The starting design was a 90-residue helical minibinder that laid its first and fourth helices against a largely helical patch on its target, a histidine kinase/HSP90-like ATPase domain-containing protein from a Candidatus Bathyarchaeota archaeon. Every structure and effect described here was predicted by a model, and although plausible, none was checked by experiment.

Target sequence: MNQQEILLRVLQENEDPLLESFVEGREVYTIQSTLSAADEATRRVTNQLKRYMDAEDANFLSICLREILINAVEHGNLEITFDDKSKAQEEERYFEFLQERQQQSPYKTRTVNIEYSITPKRAIYRITDMGKGFDHKTFISKGDEPRPELLEHGRGLFMTLNAFDTVKYNDKGNQVMLVKNFS

Starting binder sequence: MSFSSSSEAWEKLFQRLFEWALEALLDIASSYYGYSRKKREEAKELIRRVYRESKDFEEFVEGLRRLAEERGVDVFLFVNGFRKIYEALQ

Predicted starting complex, target first:
């Protein structure tokens, strides 16, 4: 199995009966587009994972989920590009830049919606932002070489998505469903 | 189908995936721990050194843990991230 096949196999589309059961049993949690809200949300939606999986694995999955939520806030709701972030970091003002963007219309009213269900069999998360959407089709195409920009800028996100057994984006790319099966 | 031996999985990991995985994990670590650019490059080189000195995955993990003790680098993310990839190769 080559490098690309290993890293892409967990990014398969998944449709089906899990969604119906999930909708009935899920909890819903909505956050403002801030890093502190993403941190608090992560703790809240992952605090029960240790009941069903190894504590180290649960902690690792929590870090991965945090990165996905940060992505939904920064690149989704706030529409911060990698160039925006890099430039602000070089000027040592990313925190100020982030706060300024958080106060601008239409960004300041945008939220991230987190739907989740944790049962003895699995954890399911569905994360929805109000942004323009992530170009997930290019990012996870099998057999196609990712663009260099995505390899350089999206590899952390790609790694975090690989922590889950199933990853499915909607067509727009602003909603992702994540499944982790407890074996 | 039987998976390859642990030595073969180690070779596949580090022949093909190590640098990409290291960069990906450093991206996550920089976000999670707040690494400066300088700290990121230092961690990268230290982890590369542990890789070059290791003959198998178990030595690599032990080397990362020793790095944490000696230099104060939190290696939890790296140990767990590399382990997930290594296990997928087995």
């Amino acid at each position: 199995m080559n490098q690309q096949e290993i890293l892409l196999r967990v990014l398969q589309e998944n449709e089906d009966p899990l969604l119906e059961s999930f909708v009935e049993g899920r909890e819903v949690y909505t956050i403002q587009s801030t890093l502190s809200a993403a941190d608090e949300a992560t703790r809240r939606v992952t605090n029960q994972l240790k009941r069903y999986m190894d504590a180290e694995d649960a902690n690792f999955l929590s870090i991965c989920l945090r990165e996905i939520l940060i992505n939904a806030v920064e690149h989704g709701n706030l529409e911060i590009t990698f160039d925006d972030k890099s430039k602000a970091q070089e000027e040592e003002r990313y925190f100020e830049f982030l706060q300024e963007r958080q106060q601008q219309s239409p960004y300041k009213t945008r939220t991230v919606n987190i739907e989740y269900s944790i049962t003895p069999k699995r954890a399911i998360y569905r994360i929805t932002d109000m942004g323009k959407g992530f170009d997930h089709k290019t990012f996870i195409s099998k057999g196609d070489e990712p663009r260099p920009e995505l390899l350089e800028h999206g590899r952390g996100l790609f790694m975090t998505l690989n922590a889950f057994d199933t990853v499915k984006y909607n067509d727009k790319g602003n909603q992702v469903m994540l499944v982790k099966n407890f074996s | 189908m039987s998976f390859s031996s642990s030595s073969e999985a180690w070779e596949k990991l580090f022949q093909r995936l190590f640098e990409w995985a290291l960069e990906a994990l450093l991206d996550i670590a920089s976000s999670y721990y707040g690494y400066s650019r300088k700290k990121r490059e230092e961690a990268k080189e230290l982890i590369r050194r542990v890789y070059r000195e290791s003959k198998d995955f178990e030595e690599f993990v032990e080397g990362l843990r020793r790095l944490a003790e000696e230099r104060g680098v939190d290696v939890f993310l790296f140990v767990n991230g590399f382990r997930k990839i290594y296990e997928a190769l087995q």

On the binder's first helix, E23 and D27 formed salt bridges with the target's R155, while A24, L25 and I28 gathered around the target's M159. On the fourth helix, F76, L77, N80 and K84 rested against the target's F60. Each new design was built on the best so far, which we will call the template, and all substitutions were in the binder.

Consider first I28N, Y32F and F76Y. Relative to the template, predicted affinity fell sharply, and the model could not place the binder reliably. I28 had covered the target's G156, M159 and T160, and Y32 and F76 had both touched the target's I63. Putting polar asparagine on that largely nonpolar surface may have been costly, though the three effects could not be separated.

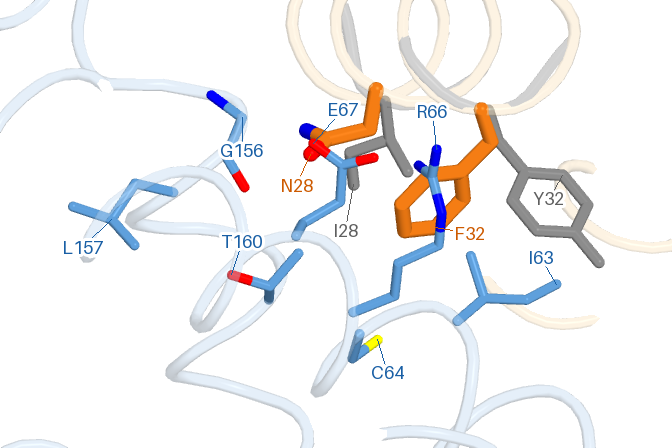
I28N and Y32F near the target's I63, R66 and E67, overlaid on the earlier pose, with old side chains gray, new ones orange and target residues blue. Throughout, dashed lines are the polar contacts of just the one model drawn; the text goes by what most predictions agree on, which may be fewer bonds.

For predicted binding, L17I, E23W and G81A were very harmful, leaving no dependable pose. L17 had made no lasting contact, and G81 had only grazed the target's F60. E23, however, had paired with the target's R155, a salt bridge that uncharged tryptophan cannot make.

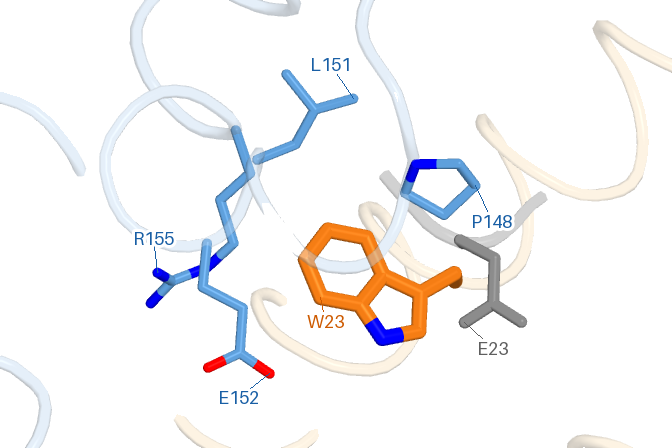
E23W beside the target's L151, E152 and R155.

On the next prediction, R16K, L25F and L89W would make binding much weaker. Again no clear pose emerged. Of the three original residues, only L25 had steadily touched the target, at M159, and a rigid aromatic ring may have fitted poorly there.

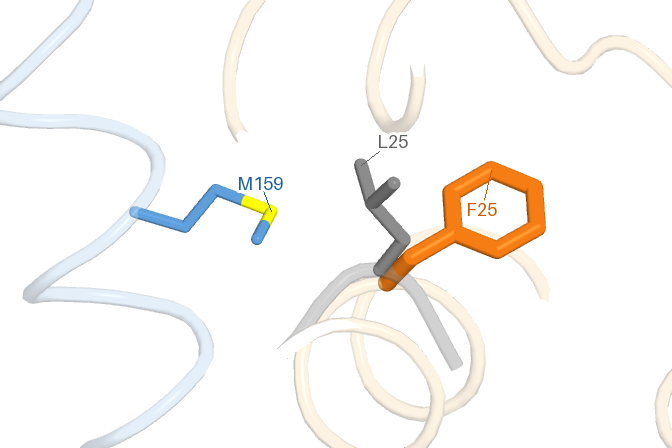
L25F with the target's M159.

Now take A24G, D27L and L89K. Predicted affinity dropped far below the template's. G24 barely reached the target's R155 and M159, where alanine had sat snugly, and K89 only skimmed the target's D144. Both salt bridges to the target's R155 vanished, including that of the unchanged E23, which probably outweighed a new contact between the binder's A21 and the target's M159.

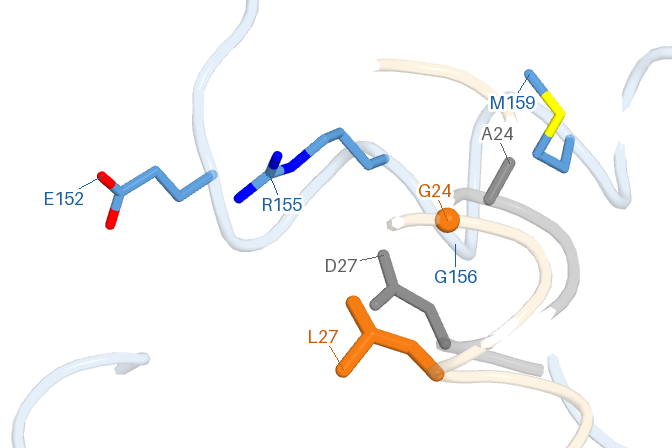
A24G and D27L near the target's R155, G156 and M159.

In the model, W20F, F76G and N80V were beneficial for binding. F20 kept tryptophan's contacts with the target's R155 and F158. G76 surrendered nearly all of phenylalanine's, but V80 lay against the target's E56 as well as F60, and R65 on the binder's third helix gained a salt bridge to that same E56. Perhaps removing the bulky ring let the helices settle differently. This design became the template.

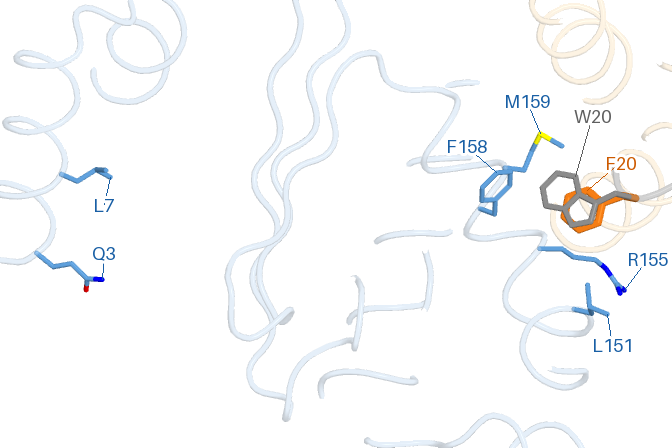
W20F among the target's L151, R155 and F158.

E23W, Y32L and R40P were predicted to make binding far weaker, and the binder's position became uncertain. Proline removed a positive charge near the target's R155, but it also tends to disrupt helices, and R40 sat in the binder's second. Meanwhile E23 lost its charge, and Y32 lost the ring that had lain on the target's I63 and R66.

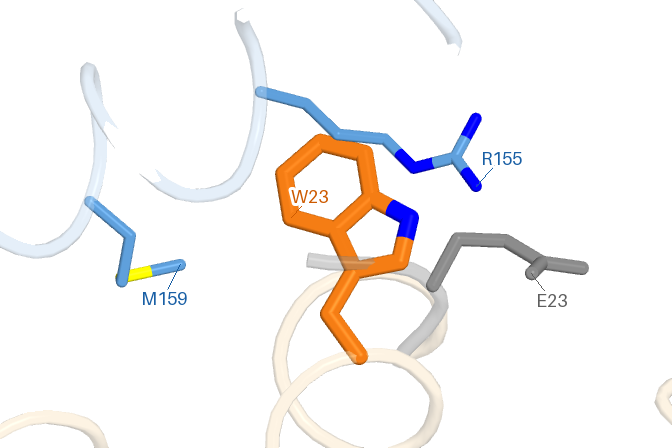
E23W near the target's R155 and M159, overlaid on the earlier pose.

Consider E23M, Y33F and V80K. Computed affinity was greatly lowered, with no trustworthy pose. Y33 had hardly touched the target, but methionine could not replace E23's salt bridge, and lysine brought a charge where V80 had met the target's nonpolar F60.

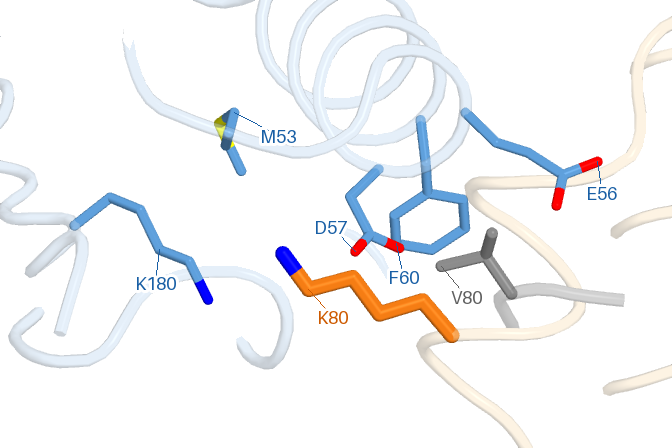
V80K near the target's E56, D57 and F60, overlaid on the earlier pose.

For modelled binding, D27Q, L77M and K84W were harmful. Q27 made hydrogen bonds to the target's backbone at E152, R155 and G156, yet both salt bridges to R155 were gone. M77 kept the target's F60 but lost I63, and W84 left F60 to brush the target's A163. Neutral hydrogen bonds may have been a poor exchange for paired charges.

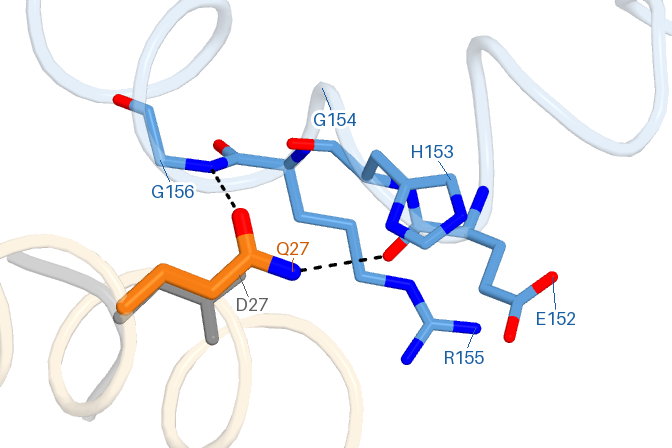
D27Q beside the target's E152, R155 and G156.

By the model's estimate, L25V, Y33F and I85V would weaken binding greatly. V25 still met the target's M159, but V85 scarcely reached it. F33 lost its faint contact with the target's I63, and the binder's I28 slipped off the target's T160. Shorter side chains may have loosened the packing, though such modest changes did not fully explain the drop.

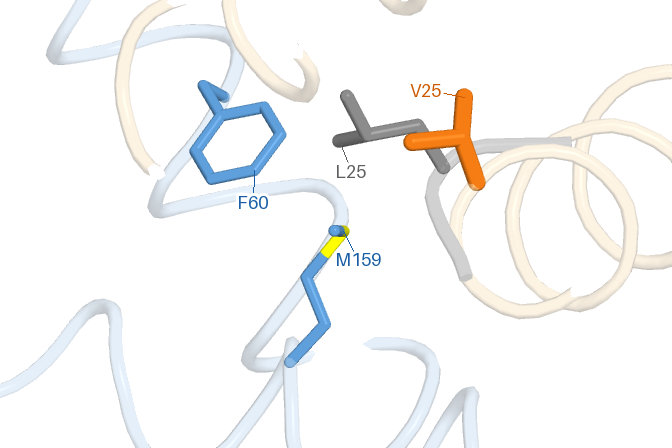
L25V with the target's F60 and M159.

Next came A21L, I28L and Y86F. Predicted affinity was neither appreciably raised nor lowered, and the template stayed. L21 only grazed the target's F158 and M159, and position 86 remained out of contact. L28 kept the target's G156 while trading M159 and T160 for E67.

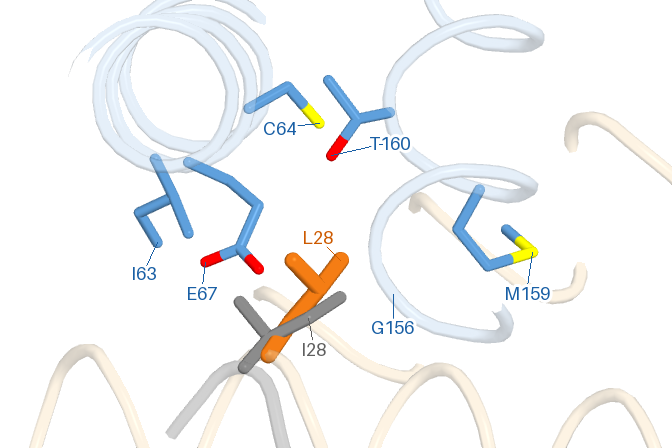
I28L among the target's E67, G156, M159 and T160.

D27H, S31Y and Y32Q did great harm to predicted binding, and no convincing pose remained. Together they removed an acidic partner of the target's R155, the small serine that had hydrogen-bonded to the target's E67, and the ring lying on the target's I63 and R66. Any of these could have mattered.

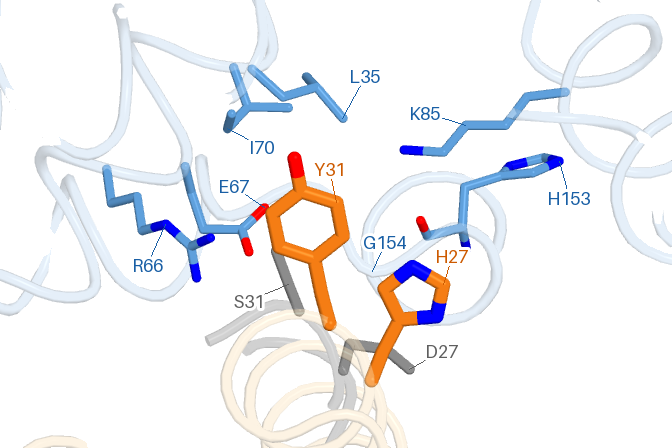
S31Y and D27H near the target's R66, E67 and H153.

On this model, Y32F, L77W and K84R would make binding weaker. The contacts did not explain why. F32 kept tyrosine's partners, W77 added the target's N59 to F60 and I63, and R84 gained a hydrogen bond to the backbone of the target's N162, while still holding a positive charge near the target's K180.

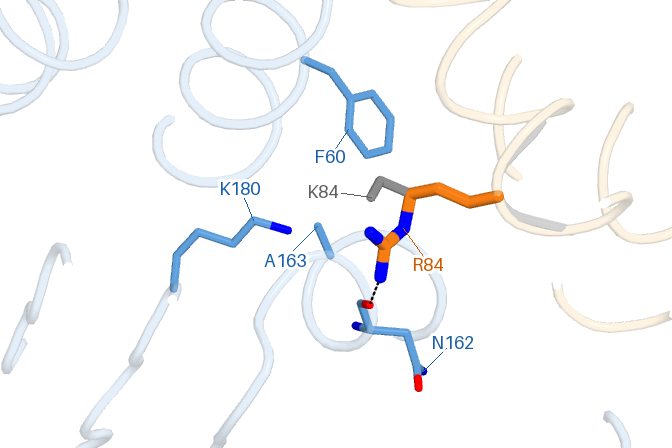
K84R among the target's F60, N162, A163 and K180.

Consider S31W, R65S and G76K. Expected affinity was much lower, and the model found no secure placement. Serine could not maintain R65's salt bridge with the target's E56. Tryptophan and lysine also added bulk where small residues had faced the target's E67 and E56, respectively, possibly crowding the interface.

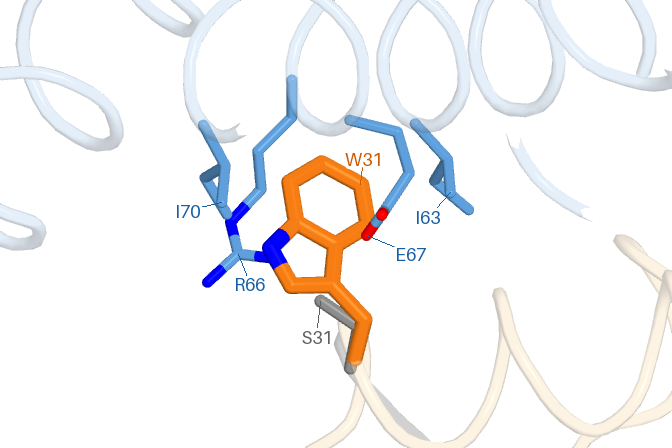
S31W near the target's I63, R66 and E67, overlaid on the earlier pose.

For computed binding, D27N, Y32T and V79Y were severely harmful, and the pose was again unresolved. Asparagine kept D27's shape without the charge that had paired with the target's R155. Threonine offered less surface than Y32 to the target's I63 and R66, and tyrosine enlarged a residue that had just brushed the target's E56.

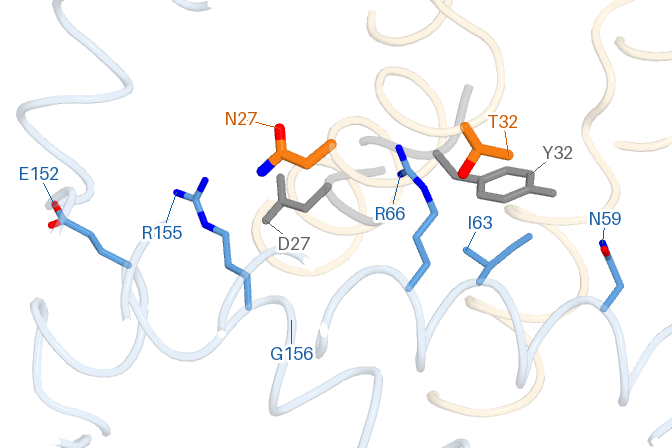
Y32T and D27N near the target's I63, R66 and R155.

I28L, L77A and A88K would, on this prediction, make binding stronger. L28 now spanned the target's I63, E67, G156 and M159. A77 kept the target's F60 but released I63, which the binder's Y33 took up while hydrogen-bonding to the target's N59. K88, where alanine had made no steady contact, hydrogen-bonded to the target's N162. The binder's L25 also reached the target's F60, although S31 lost its bond to the target's E67. Since I28L had appeared in a neutral design, the gain probably involved its companions. This became the template.

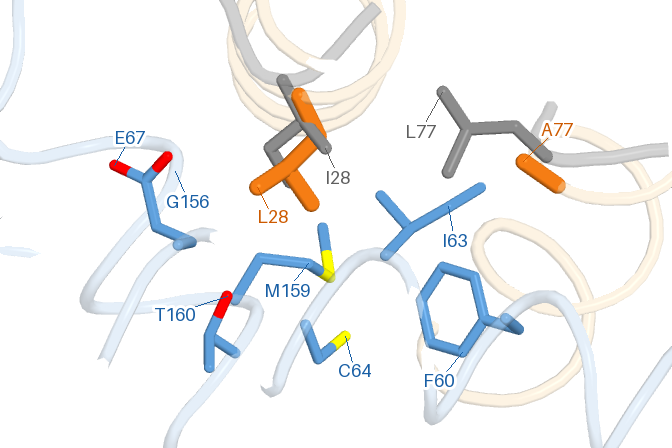
I28L and L77A among the target's F60, I63, E67 and M159.

Now consider R37K, A77L and V80G. Relative to the template, predicted affinity was greatly lowered. Position 37 stayed clear of the target, L77 regained the target's I63, and the binder's R83 formed salt bridges with the target's E56 and D57. But G80 barely met the target's E56 and F60. Losing valine's packing, along with glycine's poor support for a helix, may have outweighed those gains.

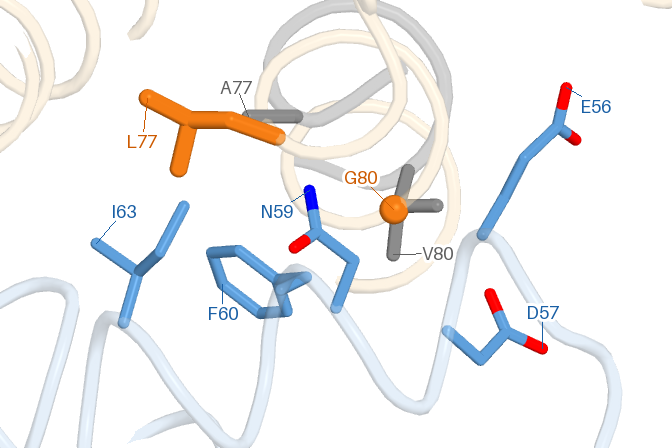
V80G and A77L near the target's E56, F60 and I63.

The best design overall therefore carried W20F, F76G and N80V together with I28L, L77A and A88K. It had a confidently modelled interface and was predicted to bind far better than the starting design.

Final binder sequence: MSFSSSSEAWEKLFQRLFEFALEALLDLASSYYGYSRKKREEAKELIRRVYRESKDFEEFVEGLRRLAEERGVDVGAFVVGFRKIYEKLQ

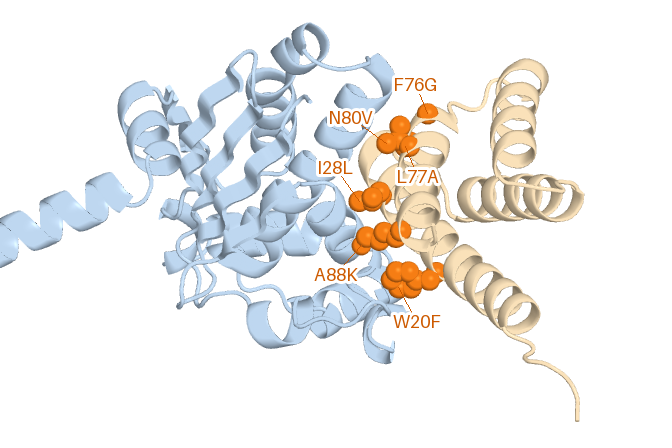
The final complex, with the target pale blue, the binder pale orange and side chains that differ from the start as orange spheres.

So what did this target want? Because substitutions always came in groups, the lessons for single positions remain inferences. The predictions favored acidic residues at binder positions 23 and 27 facing the target's R155, with an aromatic ring at 20 alongside. They favored aliphatic packing from A24, L25, L28 and I85 around the target's M159, a small polar residue at 31, and tyrosine at 32 against the target's I63 and R66.

Around the target's F60, they favored small residues at binder positions 76 and 77, valine at 80 and lysine at 84. At the edges, the binder's R65 paired with the target's E56, and its K88 reached the target's N162. The predictions argued against neutralizing either acid, shortening the side chains around the target's M159, adding bulk at binder positions 31, 76 or 77, and putting glycine or lysine at 80.